# Substitutions in a nanobody against a NIPSNAP protein

The target is a NIPSNAP domain-containing protein from Neorhizobium.

Target sequence (possibly one domain): MNDTITQLATVGPYDLRIYDVLEGEMETLLQVLAELALPMMPEYGIMPVGFWTEETAERLFQISSYSRLEDVQSNWDRFHADPRWQEGLARIRQDRVIVKKVETVLLRGLDSLPSAGSCEAATGGCL

Starting nanobody, numbered sequentially: EVQLVESGGGLVQAGGSLRLSCVASGIDISDHDMAWYRQPPGNERDWVATIRPSSTSYADSVKGRFTVSRDNAKNTLYLQMNSLEPEDTATYYCWDNTLGIWGQGTLVTVSS

Here is the predicted structure of the unmutated complex.
């Protein structure tokens, strides 16, 4: 394995999920994630890397890793079909809607970045 | 106030067709991941089909016979069911993965 990628992911592929959170519902979404979703995700091959919110608390971002890019949708489909998810979500949200939209962006890890240190005469001094 | 309402169920002969509708009100579902599930009498709810903004997927048991689609102008999800078999008898539910809500269900009965 080549370590030319500083601080980049070495296990791919990934997705980025972006949750548009309804006003006042971020705490509810965090409860759903902590109590319900996070314990279940590994069972379905969804391996969370991290969670972030915007400073305005309007959106939540989740990055997860998977064995294969083609598994992302099917893993989430199986997760969402589990009665624990469906019933647990209903219990926590009660009669409220907590997110307006979820967008998913599929990502591939990069092995390296283009060499900034190419010593051709681009800057006139490398050699 | 956000609701999903299914319709189009009924009694149909084996080999027949039905189109189910799921009308959403109170929120725009055009960018949502939506799904159809079914619950055969006395059994658990089974996944049937999913539609995402960019793709569709189907359970093996319905692939080639059922088509999920949506009409964003009508805020409506559809399930076209062809070549129906008695084993397709179930209550069909619309599910919004984004919102985490179910419709009330519509009963489909396929007689032999």
């Amino acid at each position: 394995m080549n370590d030319t990628i500083t601080q980049l992911a070495t296990v791919g592929p990934y997705d980025l999920r972006i949750y548009d959170v309804l006003e006042g519902e971020m705490e509810t979404l965090l409860q759903v994630l902590a109590e319900l979703a996070l314990p279940m995700m590994p069972e379905y091959g969804i391996m969370p890397v991290g969670f972030w919110t915007e400073e305005t608390a309007e959106r939540l971002f989740q990055i997860s890793s998977y064995s294969r890019l083609e598994d992302v949708q099917s893993n989430w489909d199986r997760f969402h079909a589990d009665p624990r998810w469906q019933e647990g979500l209903a219990r926590i949200r009660q009669d409220r809607v907590i997110v307006k939209k979820v967008e998913t962006v599929l990502l591939r890890g990069l092995d390296s970045l283009p060499s900034a240190g190419s010593c051709e005469a681009a800057t006139g001094g490398c050699l | 106030e956000v609701q999903l309402v299914e319709s189009g169920g009924g009694l149909v002969q084996a080999g027949g067709s039905l189109r189910l509708s799921c009308v959403a009100s109170g929120i725009d579902i055009s960018d949502h991941d939506m799904a159809w599930y079914r619950q055969p009498p006395g059994n658990e709810r089974d996944w049937v089909a999913t539609i995402r903004p960019s793709s569709t997927s189907y359970a093996d048991s319905v692939k080639g016979r059922f088509t999920v689609s949506r009409d964003n102008a009508k805020n409506t999800l559809y399930l076209q069911m062809n070549s129906l078999e008695p084993e397709d008898t179930a209550t069909y539910y619309c599910w919004d993965n984004t919102l985490g809500i179910w419709g009330q269900g519509t009963l489909v009965t396929v007689s032999s």

All structures and binding changes here come from computation, not experiment.

## Design 1

The nanobody's CDR3 glycine 100, whose backbone hydrogen-bonds to target Arg93, changes to phenylalanine. Predicted binding is reduced, so the starting design remains the baseline. The variant cannot be placed reliably on the target; the ring may crowd the site, or the loop may need glycine's flexibility.

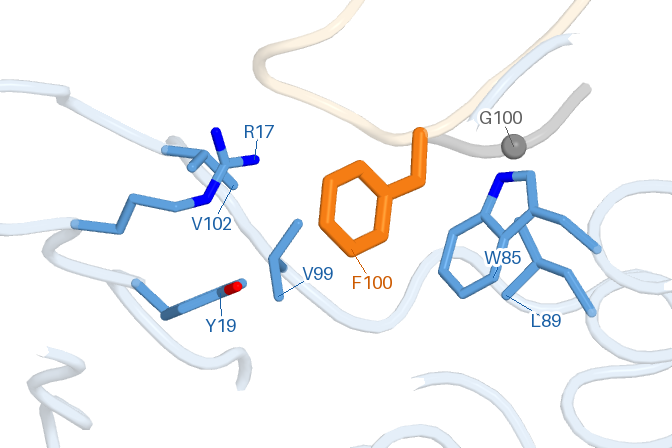
Glycine 100 to phenylalanine near target Trp85, Leu89 and Val99, with old side chains gray, new ones orange and target residues blue. Only one of the repeated predictions is pictured each time, with dashes for its possible hydrogen bonds; only those that persist from model to model count as bonds in the text.

## Design 2

CDR2 arginine 52 goes to lysine, and glycine 100 to proline. Arg52 lies against target Gln73 and salt-bridges Asp77, while Gly100 bonds to Arg93. Predicted binding is sharply reduced, with no dependable binding mode. Lysine keeps the charge and proline restricts the backbone, but their effects cannot be separated.

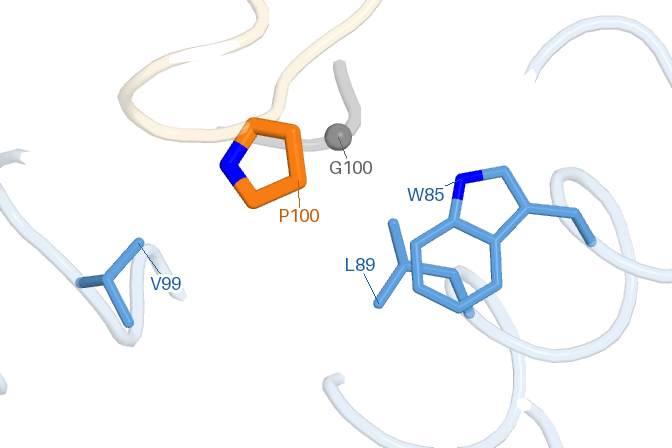
Glycine 100 to proline, with target Trp85, Leu89 and Val99.

## Design 3

CDR1 aspartate 31, resting against target Lys101, changes to asparagine, and CDR2 serine 57, grazing target Asp77, to threonine. The pair reduces predicted binding. Asn31 only brushes Lys101, and Thr57 stays marginal. Losing a negative charge beside lysine is a plausible, untested cause.

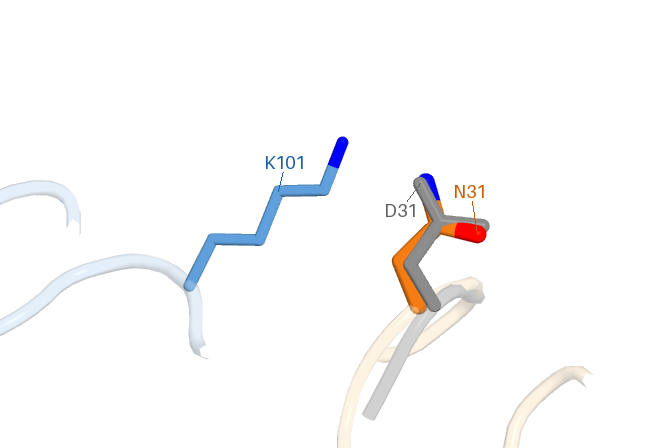
Aspartate 31 to asparagine, with target Lys101.

## Design 4

In CDR3, threonine 98 changes to lysine and leucine 99 to isoleucine. Thr98 contacts target Lys101; Leu99 skims target Leu89, Arg93, Val97, Val99 and Lys100. Predicted binding is greatly reduced, and the docking becomes uncertain. Repulsion between the new lysine and the target's lysines may contribute.

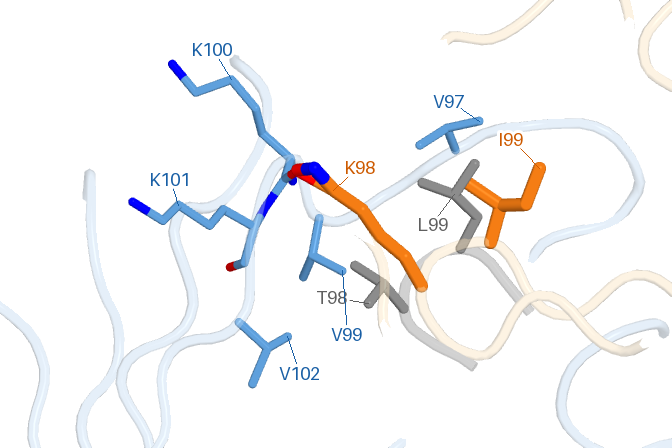
Threonine 98 to lysine and leucine 99 to isoleucine, with target Val97 and Val99 through Val102.

## Design 5

Arginine 52, partner of target Gln73 and Asp77, goes to phenylalanine, and CDR3 asparagine 97, against target His80, to tyrosine. The result is much reduced predicted binding, with no trustworthy placement. Phenylalanine cannot hydrogen-bond to Asp77, and tyrosine may be too bulky at 97.

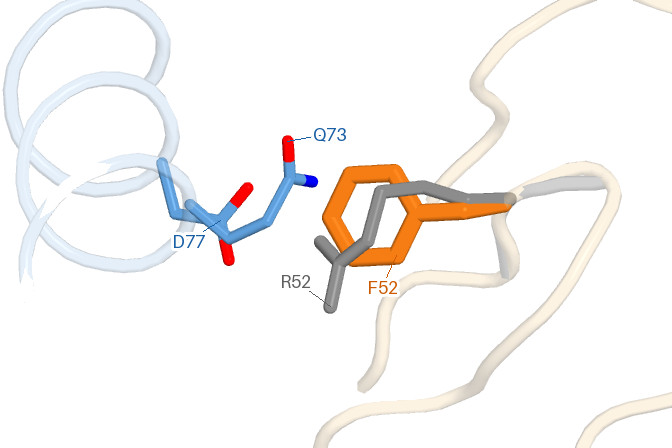
Arginine 52 to phenylalanine, overlaid on the baseline pose with target Gln73 and Asp77.

## Design 6

Arginine 52 changes to glutamate and leucine 99 to lysine, replacing the salt-bridge partner of target Asp77 and a loose contact near target Arg93 and Lys100. Predicted binding is strongly reduced. No convincing complex emerges, perhaps because each substitution brings like charges together.

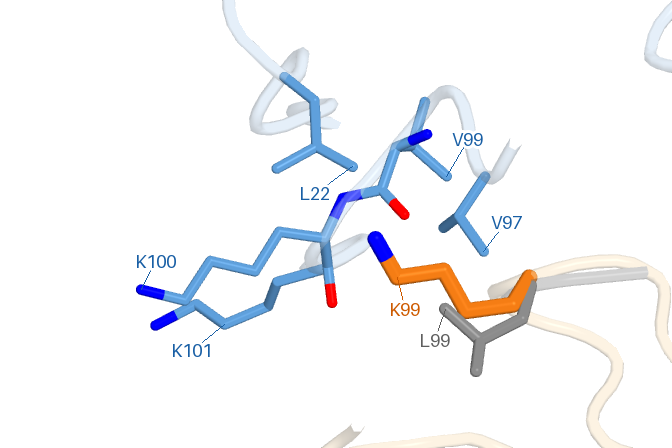
Leucine 99 to lysine, overlaid on the baseline pose with target Val97, Val99, Lys100 and Lys101.

## Design 7

Leucine 99, loosely touching the target around Val97, goes to valine, and glycine 100, bonded to target Arg93, to arginine. Again predicted binding is greatly reduced, leaving the orientation unresolved. Arginine adds bulk and positive charge near Arg93, though valine could share responsibility.

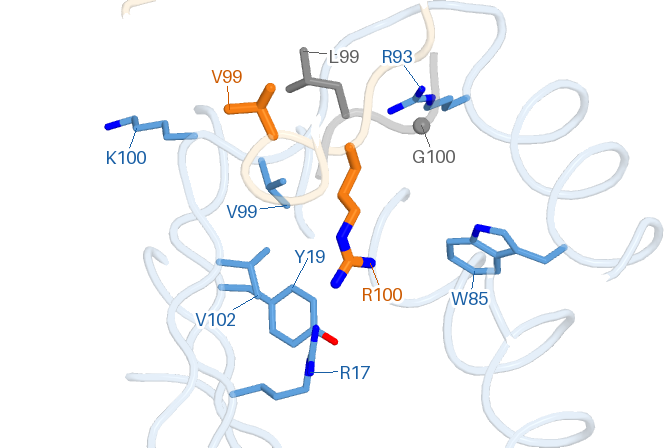
Glycine 100 to arginine and leucine 99 to valine, with target Trp85, Arg93, Val99 and Lys100.

## Design 8

Threonine 98, against target Lys101, changes to valine, and leucine 99, with its glancing contacts around target Val97, to threonine. Predicted binding is improved, and this becomes the baseline.

Val98 lies along the target from Val99 through Val102. Thr99 contacts target Val97 and hydrogen-bonds through its backbone to Arg93, while the nanobody's Trp95 gains contact with target His80. Valine swaps a hydroxyl for a methyl, which may suit this partly nonpolar stretch, and the smaller residue at 99 may let the loop settle closer. The pair shares the credit.

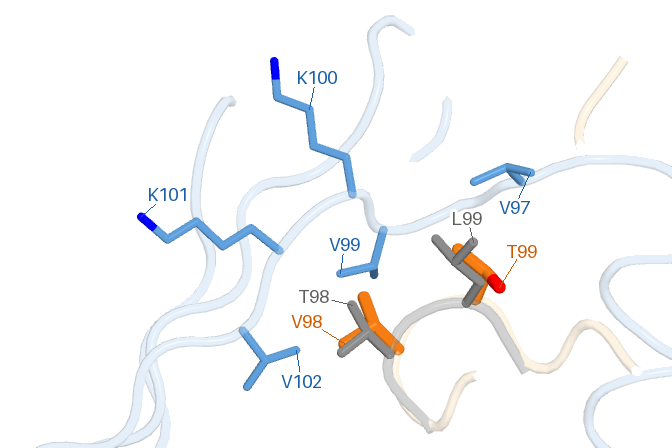
Threonine 98 to valine and leucine 99 to threonine, with target Val97 and Val99 through Val102.

## Design 9

Arginine 52, now bonded to both target Gln73 and Asp77, goes to proline; glycine 100, still bonded to Arg93, goes to threonine. Predicted binding is severely reduced, and no reliable arrangement is found. Proline cannot supply arginine's polar bonds, and threonine may constrain CDR3.

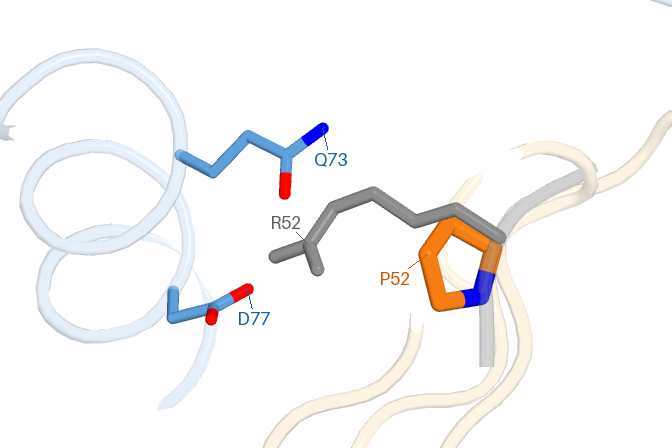
Arginine 52 to proline, overlaid on the baseline pose with target Gln73 and Asp77.

## Design 10

CDR3 isoleucine 101, which only brushes target Arg93, changes to alanine. This alone greatly reduces predicted binding and leaves the docking uncertain. So faint a contact does not explain the loss; isoleucine may instead support the loop's shape.

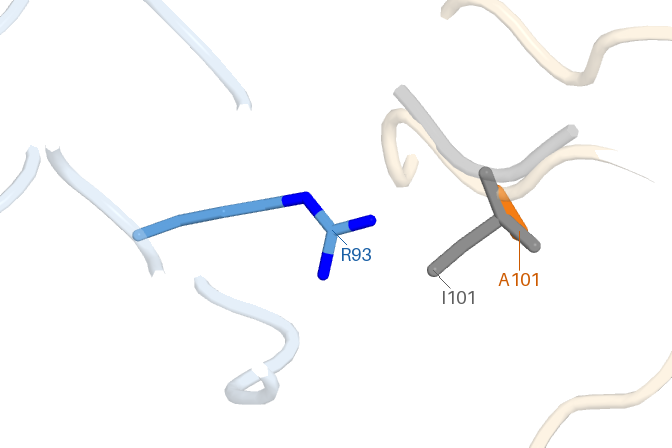
Isoleucine 101 to alanine, with target Arg93.

## Design 11

Arginine 52, bonded to target Gln73 and Asp77, changes to tyrosine, and asparagine 97, against target His80, to arginine. Together they improve predicted binding and form the new baseline.

Tyr52 rests against Gln73 and hydrogen-bonds to Asp77, which phenylalanine's side chain could not do. Arg97 takes over the salt bridge to Asp77 and both touches and hydrogen-bonds to His80. This fuller engagement of the target's helix apparently outweighs a lost bond between the nanobody's Ser55 and Gln73.

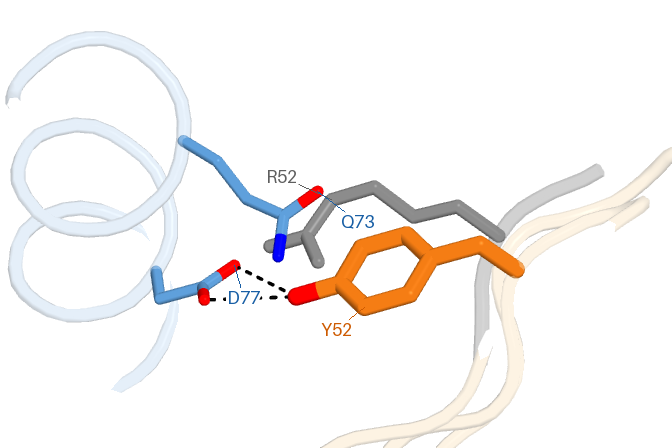
Arginine 52 to tyrosine, with target Gln73 and Asp77.

## Design 12

CDR3 tryptophan 95, nestled against target His80, Trp85 and Gln86, goes to methionine. Predicted binding is sharply reduced. Met95 makes no consistent contact, and the nanobody's Tyr37 loses its hydrogen bond to Gln86, although its Trp47 and Thr50 now reach Asp77. A thin, flexible chain probably cannot replace the broad ring.

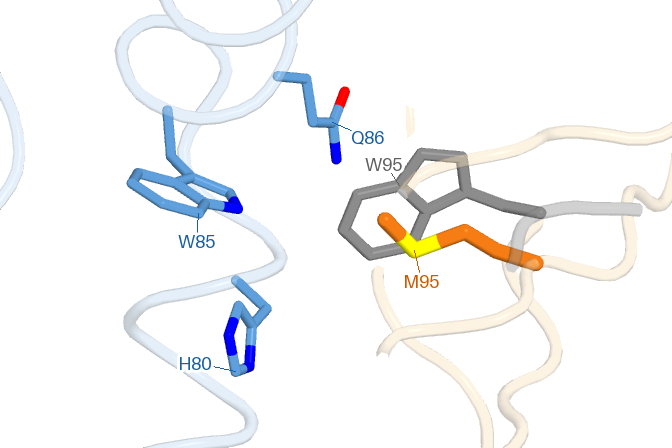
Tryptophan 95 to methionine, with target His80, Trp85 and Gln86.

## Design 13

Arginine 97, bonded to target Asp77 and His80, reverts to asparagine. Predicted binding is reduced, so arginine stays. Asn97 still touches His80 but makes neither bond, and the return of the nanobody's Ser55 bond to Gln73 does not compensate. Arginine therefore probably contributed to the gain in design 11.

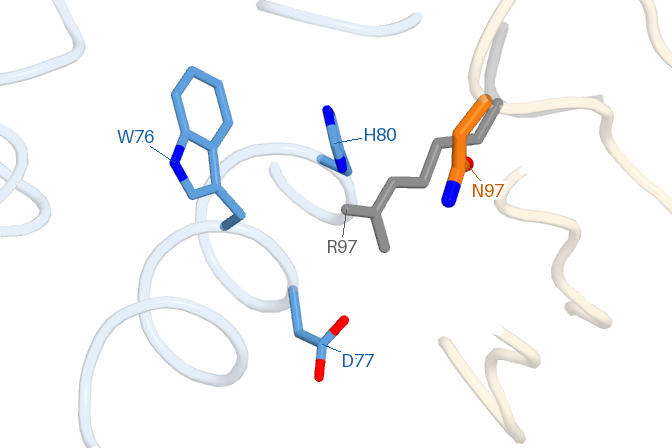
Arginine 97 to asparagine, with target Trp76, Asp77 and His80.

## Design 14

Arginine 97 goes to threonine and glycine 100 to asparagine, replacing the partners of target Asp77, His80 and Arg93. The combination greatly reduces predicted binding, with no credible docking. Every design replacing Gly100 has lost ground, so threonine need not be the cause.

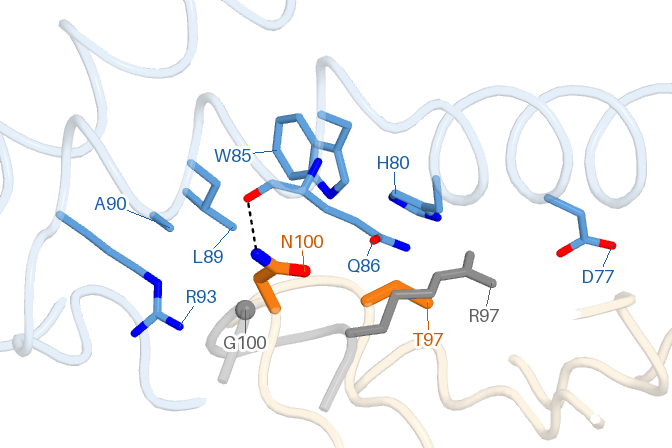
Glycine 100 to asparagine and arginine 97 to threonine, with target Asp77, His80, Trp85 and Arg93.

## Design 15

Threonine 99, touching target Val97 and backbone-bonded to Arg93, reverts to leucine. Predicted binding is much reduced. Leu99 loses that bond and merely grazes target Arg93, Val97 and Val99, though the nanobody's Ser55 and Ser57 gain bonds to Gln73 and Asp77, respectively. Threonine thus matters in its own right, perhaps by seating the backbone closer.

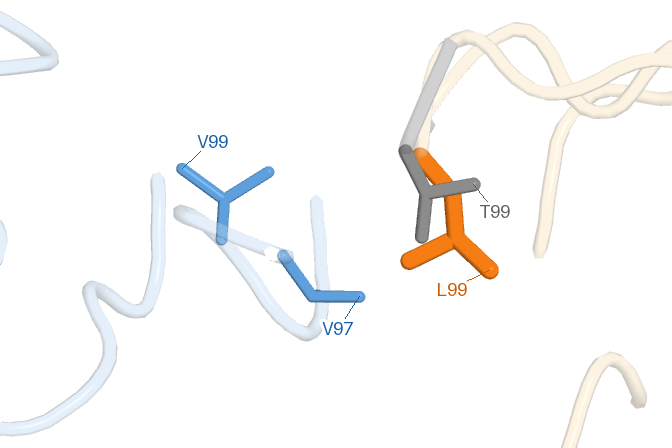
Threonine 99 to leucine, with target Val97 and Val99.

## Design 16

Threonine 99 changes to glycine and isoleucine 101 to leucine. Both sit by target Arg93 and Val97, the isoleucine only loosely. Predicted binding is greatly reduced, and the complex is poorly defined. Both substitutions remove branching next to the backbone, which may loosen CDR3.

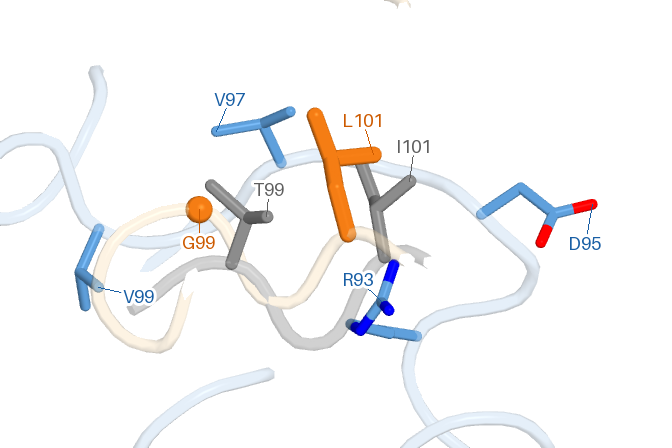
Threonine 99 to glycine and isoleucine 101 to leucine, with target Arg93, Asp95, Val97 and Val99.

## Design 17

Arginine 97, salt-bridged to target Asp77 and hydrogen-bonded to His80, goes to valine. Predicted binding is improved, making this the baseline. The nanobody's Val97 keeps only the contact with His80, much as asparagine did, so contacts do not explain the gain. A compact nonpolar side chain may be cheaper to bury or may steady the loop.

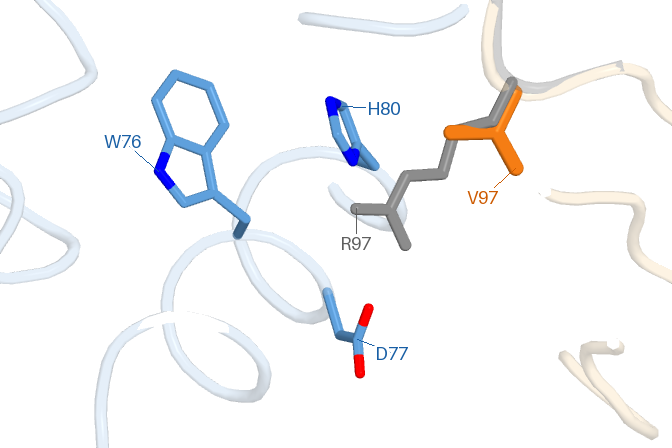
Arginine 97 to valine, with target Trp76, Asp77 and His80.

## What the target wants

Design 17 is the best overall, with a confidently modelled interface and predicted binding greatly improved over the start. It carries arginine 52 to tyrosine, asparagine 97 to valine, threonine 98 to valine and leucine 99 to threonine.

Final sequence: EVQLVESGGGLVQAGGSLRLSCVASGIDISDHDMAWYRQPPGNERDWVATIYPSSTSYADSVKGRFTVSRDNAKNTLYLQMNSLEPEDTATYYCWDVVTGIWGQGTLVTVSS

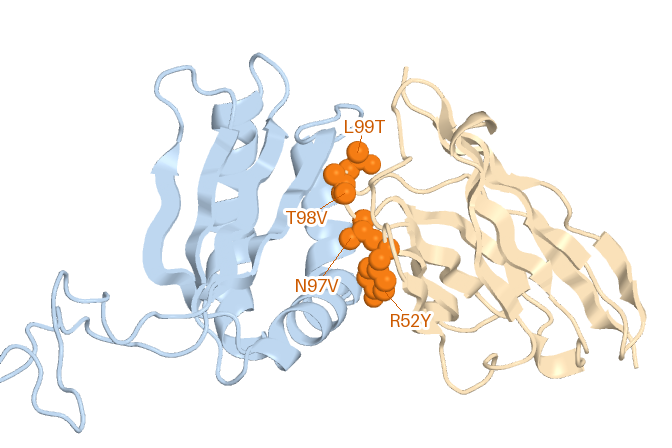
The final complex, with the target pale blue, the nanobody pale orange and substituted side chains as orange spheres.

On the target's helices, the predictions favor a broad aromatic at nanobody position 95, against His80, Trp85 and Gln86. At 97, facing His80, valine outperforms arginine, which outperforms asparagine. Position 52 appears to suit a hydrogen-bond donor for Asp77, here tyrosine, though it was never changed alone. Framework Tyr37 and Trp102 also meet target Gln86.

Along the target's strand and adjoining loop, the predictions favor compact, branched nanobody residues: Val98 against target Val99 and Lys101, and Thr99 against target Val97. They also favor keeping Gly100, whose backbone bonds to Arg93, and Ile101, despite its minimal contact. In CDR1, Asp31 salt-bridges target Lys101, while Ile27 touches target Lys100 and His32 bonds to its backbone.

The predictions argue against methionine at 95, leucine at 99, alanine at 101 and replacing Gly100. On weaker evidence from paired substitutions, they also disfavor positive charge at 98 through 100, negative charge at 52 and removing the charge at 31.